Interviewer: The target is the RNA-binding protein Hfq: MAERSQNLQDLFLNSVRKSKNPLTIFLINGVKLTGVVTSFDNFCVLLRRDGHSQLVYKHAISTIMPSQPVQMFDGEESQGA

The starting design is a 74-residue minibinder: SEEEELSEEEFEEIRREAERKIREFFEELRRNRESGEPPPVTIEFPAEPVSERVEKLILELFREGYEEYLRELQ

Predicted complex (target, then binder):
Amino acid sequence: MAERSQNLQDLFLNSVRKSKNPLTIFLINGVKLTGVVTSFDNFCVLLRRDGHSQLVYKHAISTIMPSQPVQMFDGEESQGA
Amino acid sequence: SEEEELSEEEFEEIRREAERKIREFFEELRRNRESGEPPPVTIEFPAEPVSERVEKLILELFREGYEEYLRELQ
Repeated sequence: MAERSQNLQDLFLNSVRKSKNPLTIFLINGVKLTGVVTSFDNFCVLLRRDGHSQLVYKHAISTIMPSQPVQMFDGEESQGA
Repeated sequence: SEEEELSEEEFEEIRREAERKIREFFEELRRNRESGEPPPVTIEFPAEPVSERVEKLILELFREGYEEYLRELQ
């Protein structure tokens, strides 16, 4: 259950990182950050903004909004065979 | 040639600074939890740590700090 939730988050973050899809991160303190994800793990996200790197603590994230549509479920049917 | 390689000495300097910032983050997190103030939300690093190696180091140090923080709560 929790592992499936984590897998979806990982798929999303990997997709936006690989595509360099800009995103907006809404923090629990009302702050909004815009940038490109360069790396992440289970605990935090590294966001590149205006030549700065910012580590964002995942527990402080309220919502993440990509600038462009994100394809998260594409790989399940690849060869179908 | 300056973009080519990060010396081990330069990398270790970055490690020390990252360790310091991350330690301060979790110290503040603990203090704010006890006082009821809002938790810290981000840590800023200067633009110079742009390499993949530095990014992986920062993530690893943060994870280690978080795991230690959790053990202290137990």

Where do they meet?

Designer: Mostly along Hfq's strands. The binder's V41, I43 and F45 form backbone hydrogen bonds with target Y57, L55 and S53, respectively. From the binder's second helix, F62 rests against target F43, C44, L55 and Y57, and from its first, F25 and L29 also reach that tyrosine. All structures and outcomes here are computed, not measured.

Interviewer: Assume L59->V is introduced. Is binding predicted to drop?

Designer: No, it's predicted to rise. On the second helix, leucine lies against target S39, F40 and L46, whereas valine meets D41 and C44. The shorter side chain may let the helix settle more comfortably. This becomes the running best, on which variants are built until one beats it.

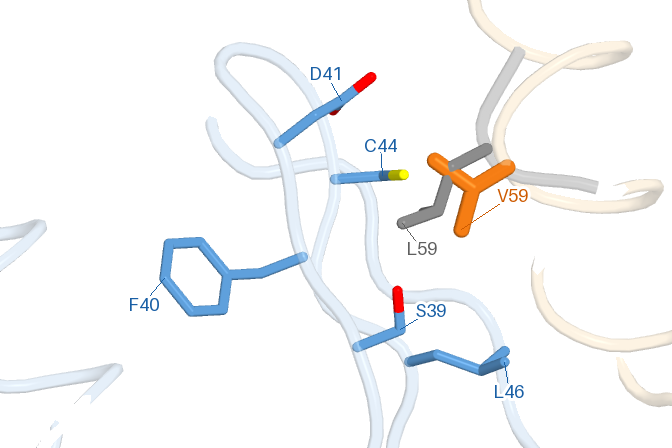
L59->V, with the old side chain gray, the new one orange, and target S39, F40, D41, C44 and L46 blue. Dashes in these pictures mark polar contacts in a single prediction; some don't hold up in repeat predictions, and the text doesn't count them.

Interviewer: Is binding preserved, improved or reduced following E44->M?

Designer: Greatly reduced, in the prediction. The glutamate, on the binder's strand, leans on target Q54, and with methionine no reliable bound arrangement emerges. That glutamine may need a polar neighbor.

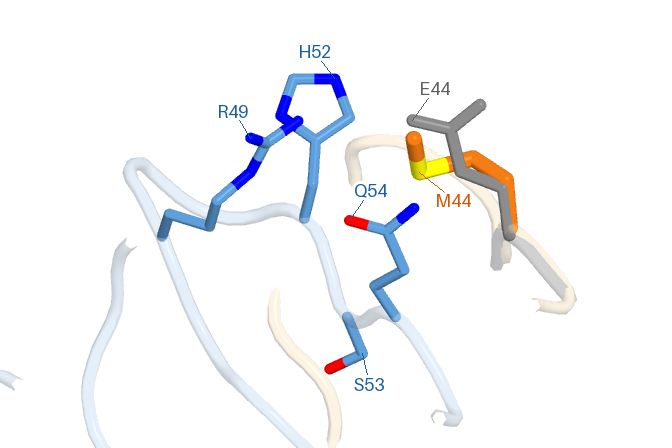
E44->M beside target R49, H52, S53 and Q54.

Interviewer: What would you anticipate from L70->E?

Designer: A predicted improvement, and it is carried forward. Neither residue at this second-helix position keeps in contact with Hfq, so contacts don't explain the gain.

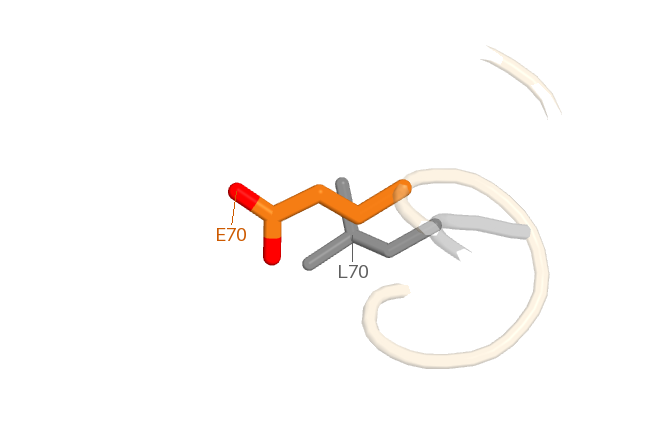
L70->E, with no target residue near enough to draw.

Interviewer: Does F45->S improve recognition of the target?

Designer: No, modelled recognition worsens sharply. Binder F45 bonds to target S53 through the backbone, which serine could also do, yet the variant has no dependable placement. The ring perhaps holds the strand in position for pairing.

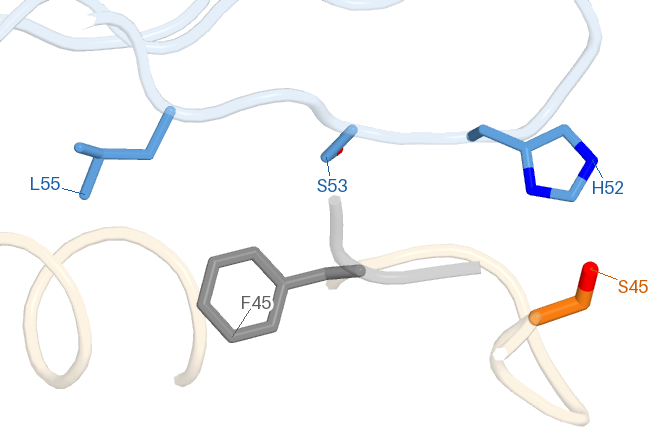
F45->S laid onto the earlier design's pose, near target H52, S53 and L55.

Interviewer: Is the binder worse after I58->V than the running best?

Designer: Yes, it's predicted to bind far worse. This second-helix isoleucine only grazes target L46 and L55. Valine grazes L55 alone, and binder I43 loses its packing there too. One methyl group may support the surrounding hydrophobic cluster.

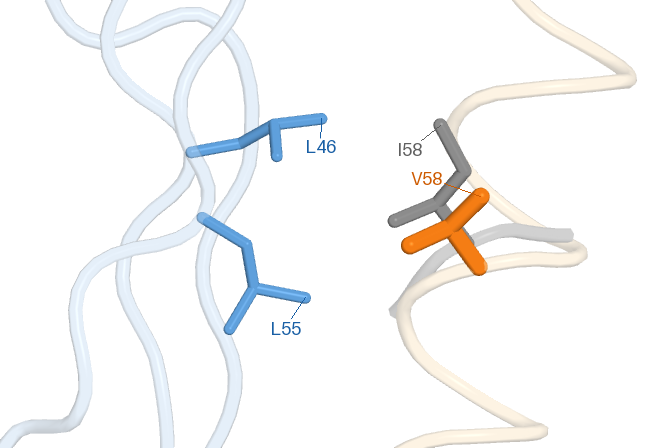
I58->V beside target L46 and L55.

Interviewer: How does binding shift, if at all, with E55->T?

Designer: The prediction shifts steeply downward. From the second helix, glutamate hydrogen-bonds to target T38, forms a salt bridge with R48 and rests on L46. Threonine keeps only the L46 contact, probably because it is short and uncharged.

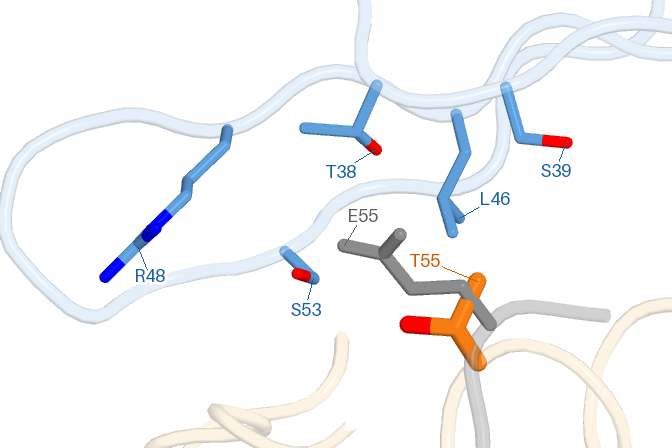
E55->T among target T38, L46 and R48.

Interviewer: Suppose F62->L is introduced. Is binding predicted to drop?

Designer: Yes, by a lot. The ring spans target F43, C44, L55 and Y57, and with leucine the binder finds no convincing position. This patch, with its two aromatics, seems to need a broad, flat partner.

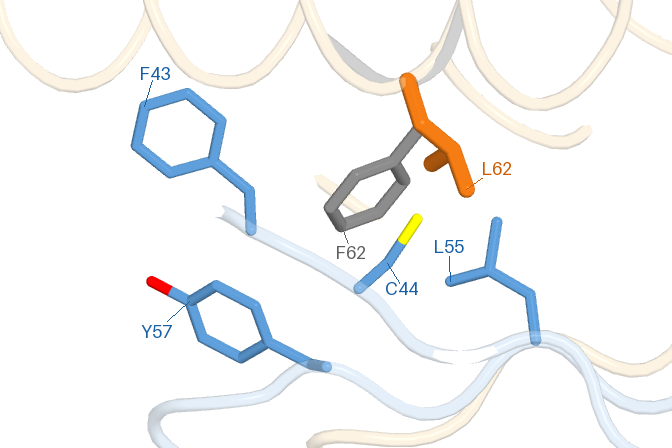
F62->L superimposed on the earlier design's pose, with target F43, C44, L55 and Y57.

Interviewer: Is binding preserved, improved or reduced following F25->N/E48->R/E55->Q/R63->K?

Designer: Predicted binding is much reduced, and the docking becomes uncertain. Beforehand, binder F25 and R63 touch target Y57 and F43, respectively, and binder E48 skims target G51 from a loop. Binder E55 pairs with target R48, so removing negative charge near that arginine could hurt, but no change is tested separately.

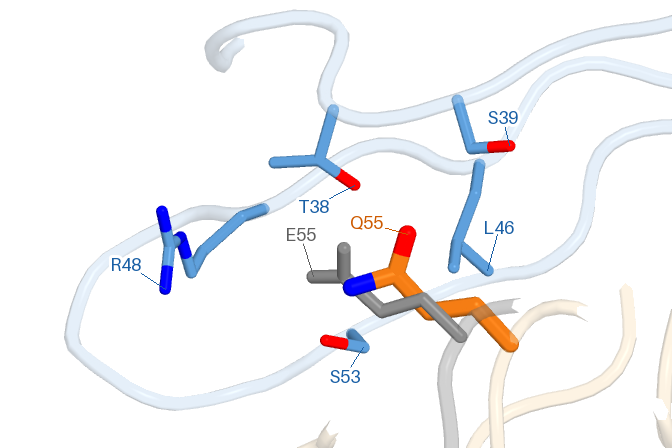
E55->Q near target T38, L46 and R48.

Interviewer: What would you expect from I43->F/E44->Q/E55->L/I58->L?

Designer: A large predicted decline, with no trustworthy complex. Binder I43 and I58 both border target L55, where new shapes may fit poorly. The binder also loses an acid beside target Q54 and another that bonds to target T38 and R48. Any of these could contribute.

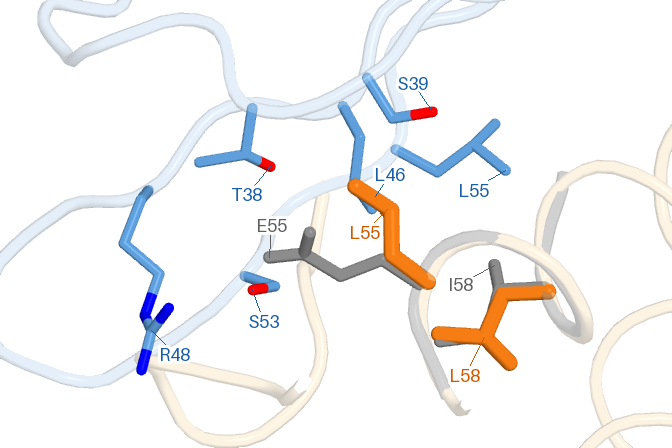
E55->L/I58->L laid onto the earlier design's pose, near target T38, L46, R48 and L55.

Interviewer: Does L29->F confer better recognition?

Designer: No, computed recognition is far worse. Both side chains reach target Y57 from the first helix, but binder V41 loses contact with target N29. The larger ring may nudge the binder's loop aside.

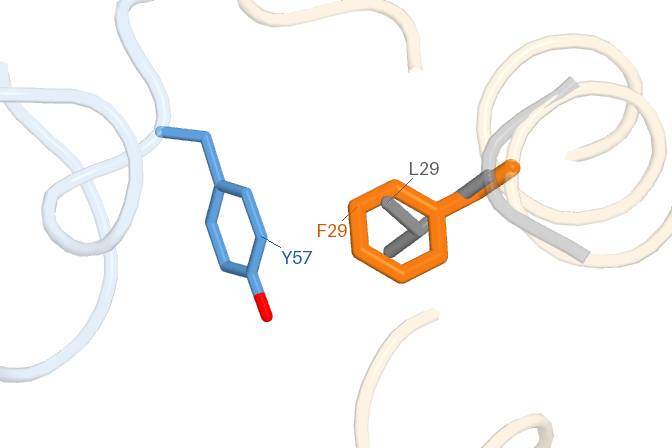
L29->F beside target Y57.

Interviewer: Is I43->V/E44->D/V50->A/F62->I a worse binder than the running best?

Designer: Yes, far worse by prediction, with no clear binding geometry. The changes shorten binder I43 against target L55, binder E44 against target Q54, and the binder's loop residue V50, which brushes target R48 and S53. Losing the binder's F62 ring is a plausible cause, given the leucine result, though it isn't isolated here.

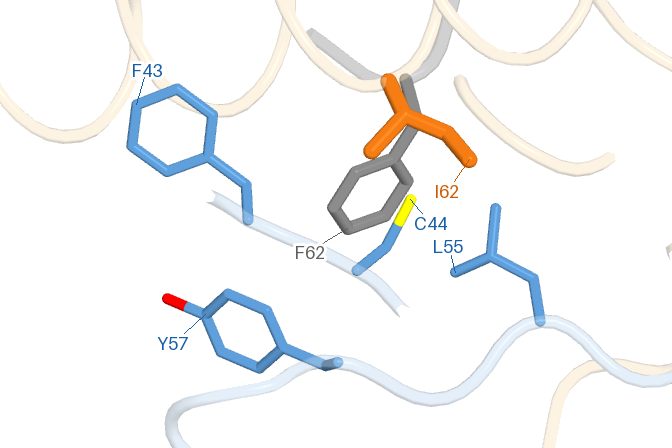
F62->I superimposed on the earlier design's pose, with target F43, C44, L55 and Y57.

Interviewer: Can you tell me how binding shifts with F62->Y?

Designer: Far downward, as modelled. Tyrosine keeps the ring, yet the binder can no longer be placed with confidence. Its hydroxyl may lack room or a hydrogen-bond partner among target F43, C44, L55 and Y57. Together with leucine, this suggests a close fit to phenylalanine.

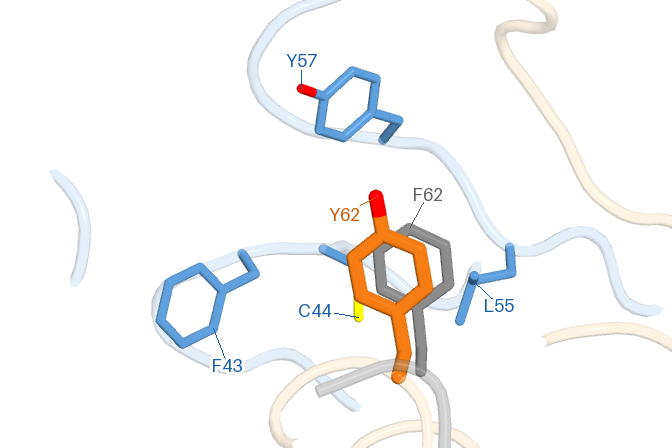
F62->Y among target F43, C44, L55 and Y57.

Interviewer: Assume Y66->K is introduced. Is binding predicted to drop?

Designer: Yes, heavily. On the second helix, tyrosine touches target F43, Y57 and H59, while lysine retains only the first two. A flexible, charged side chain may cover this aromatic surface poorly in this design.

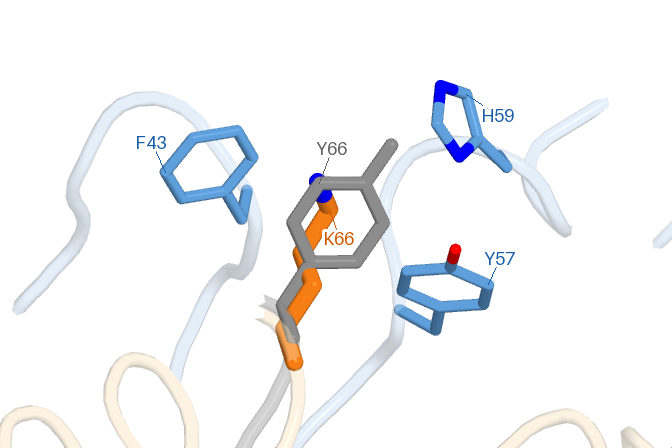
Y66->K beside target F43, Y57 and H59.

Interviewer: Is binding preserved, improved or reduced with I43->V alone?

Designer: Reduced, according to the prediction. The backbone bond to target L55 survives, but the side-chain packing on it goes. Binder F45 now touches that leucine, apparently without making up the loss.

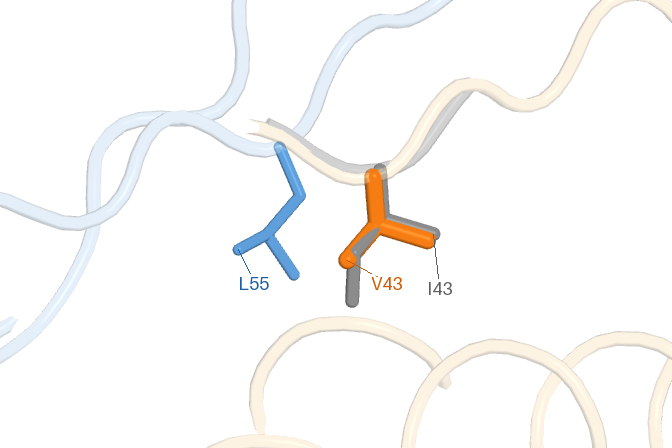
I43->V beside target L55.

Interviewer: What outcome would you anticipate for F25->Y/I43->M/E44->K/E55->D?

Designer: A steep decline in predicted binding. Binder K44 and D55 retain their predecessors' contacts, and binder A47 gains a backbone bond to target G51. However, binder Y25 and L29 come away from target Y57, binder M43 no longer nestles against target L55, and binder V41 leaves target L27 and N29. The lost packing seems to outweigh the new bond.

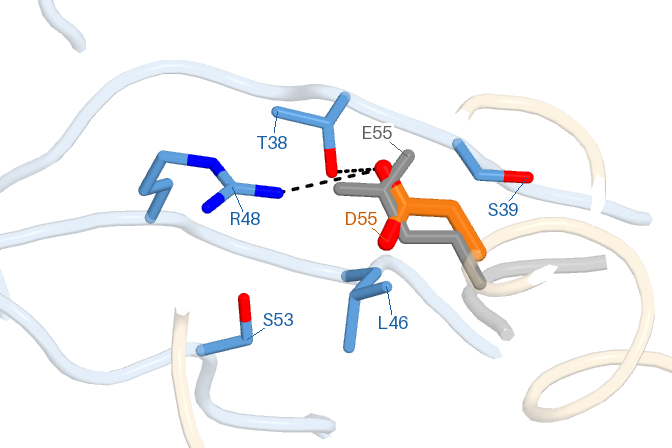
E55->D near target T38, L46 and R48.

Interviewer: Does E12->R/E44->D/E48->S/V50->A improve recognition?

Designer: Yes, predicted recognition improves, and all four changes join the running best. Binder D44 hydrogen-bonds to target Q54, where glutamate was only resting. Binder S48 trades a glancing contact with target G51 for hydrogen bonds to target R48 and S53. Binder A50 just brushes target R48, and position 12 on the first helix has no lasting contact either way. The new bonds may explain the gain, though credit can't be divided, and it comes despite binder E55 losing its bond to target T38.

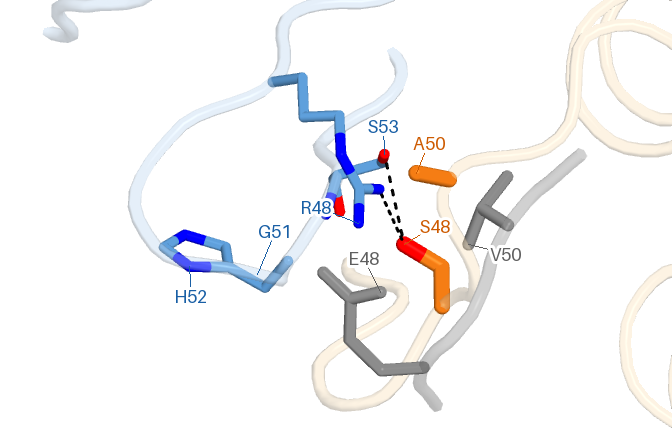
E48->S/V50->A beside target R48, G51, H52 and S53.

Interviewer: Is the binder worse after V41->T/D44->P/P49->F/Y66->K?

Designer: No, it's predicted to bind about the same, so the running best stands. Threonine loses target N29, proline the bond to target Q54, phenylalanine a faint touch on target R48, and lysine target H59. Binder S48 also loses its backbone bond to target R48. Possibly in compensation, binder A47 meets target H52, and binder E55 regains its bonds to target T38 and R48. The earlier cost of Y66->K thus seems to depend on context.

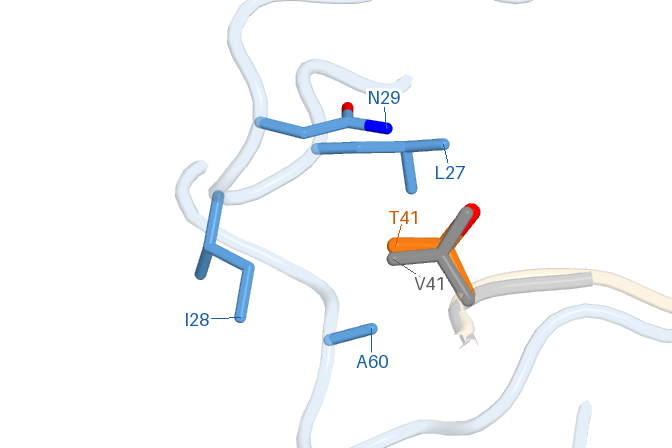
V41->T near target L27, I28, N29 and A60.

Interviewer: How does binding shift, if at all, with V41->N/T42->Y/S48->N/E55->H?

Designer: Downward, in the prediction. Binder Y42 extends from target V56 to L27, L33 and Q54, binder N48 adds a backbone bond to target G51, and binder H55 bonds to target T38. But binder N41 gives up target L27 and N29, and binder L29 leaves target Y57. Those losses may matter more than the additions.

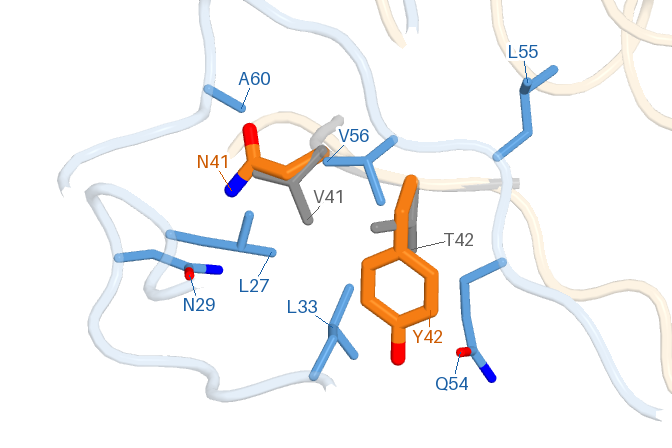
V41->N/T42->Y near target L27, N29, L33, Q54, V56 and A60.

Interviewer: Suppose Y66->A is introduced. Is binding predicted to drop?

Designer: No, it's predicted to stay about level, and the change isn't kept. Alanine holds on to target F43 but loses Y57 and H59. Meanwhile, binder E67 and E70 meet target F43, and binder V59 reaches target L46, suggesting that the helix adjusts to the missing ring.

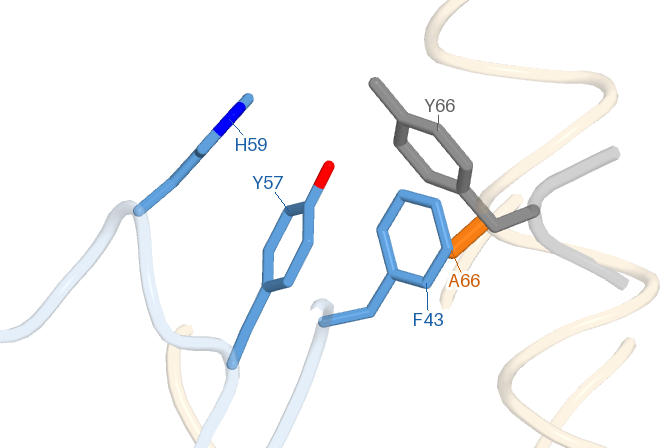
Y66->A beside target F43, Y57 and H59.

Interviewer: Which design is best overall?

Designer: The one carrying E12->R/E44->D/E48->S/V50->A/L59->V/L70->E. It is predicted to bind far better than the start, with a confidently modelled interface that also includes a salt bridge from binder E2 to target R48.

Its sequence is: SEEEELSEEEFREIRREAERKIREFFEELRRNRESGEPPPVTIDFPASPASERVEKLIVELFREGYEEYERELQ

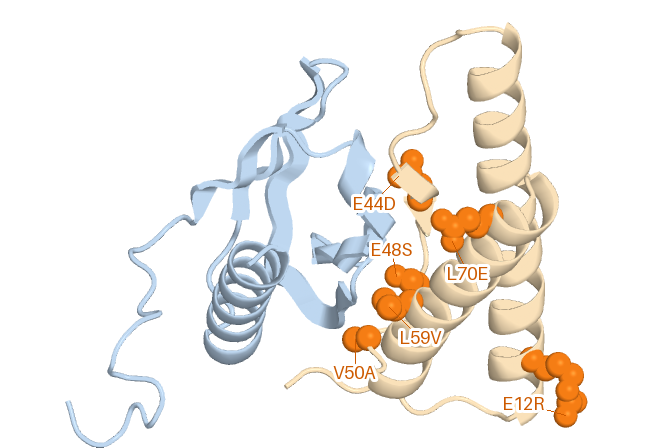
The final complex, with Hfq pale blue, the binder pale orange and side chains differing from the start as orange spheres.

Interviewer: What does Hfq want from a binder?

Designer: The predictions favor a strand paired with target S53, L55 and Y57, backed by closely fitted hydrophobic side chains. On the binder, that means phenylalanine at 62 and 45, isoleucine at 43 and 58, and valine over leucine at 59, with F25 and L29 against target Y57 and V41 against target L27, N29 and A60.

Around that core, they favor polar binder residues: glutamate over threonine at 55, and short hydrogen-bonding side chains at 44 and 48, facing target Q54, R48 and S53, though that pair's support comes from a combined variant. Glutamate at 70 helps for reasons the contacts leave open. Position 66 can accept alanine in the final design, while lysine there is risky.

They argue against methionine at binder position 44 and against resizing most core residues, where even a missing methyl or an added hydroxyl is costly. Extra contacts at the edge don't appear to repay lost packing at the center.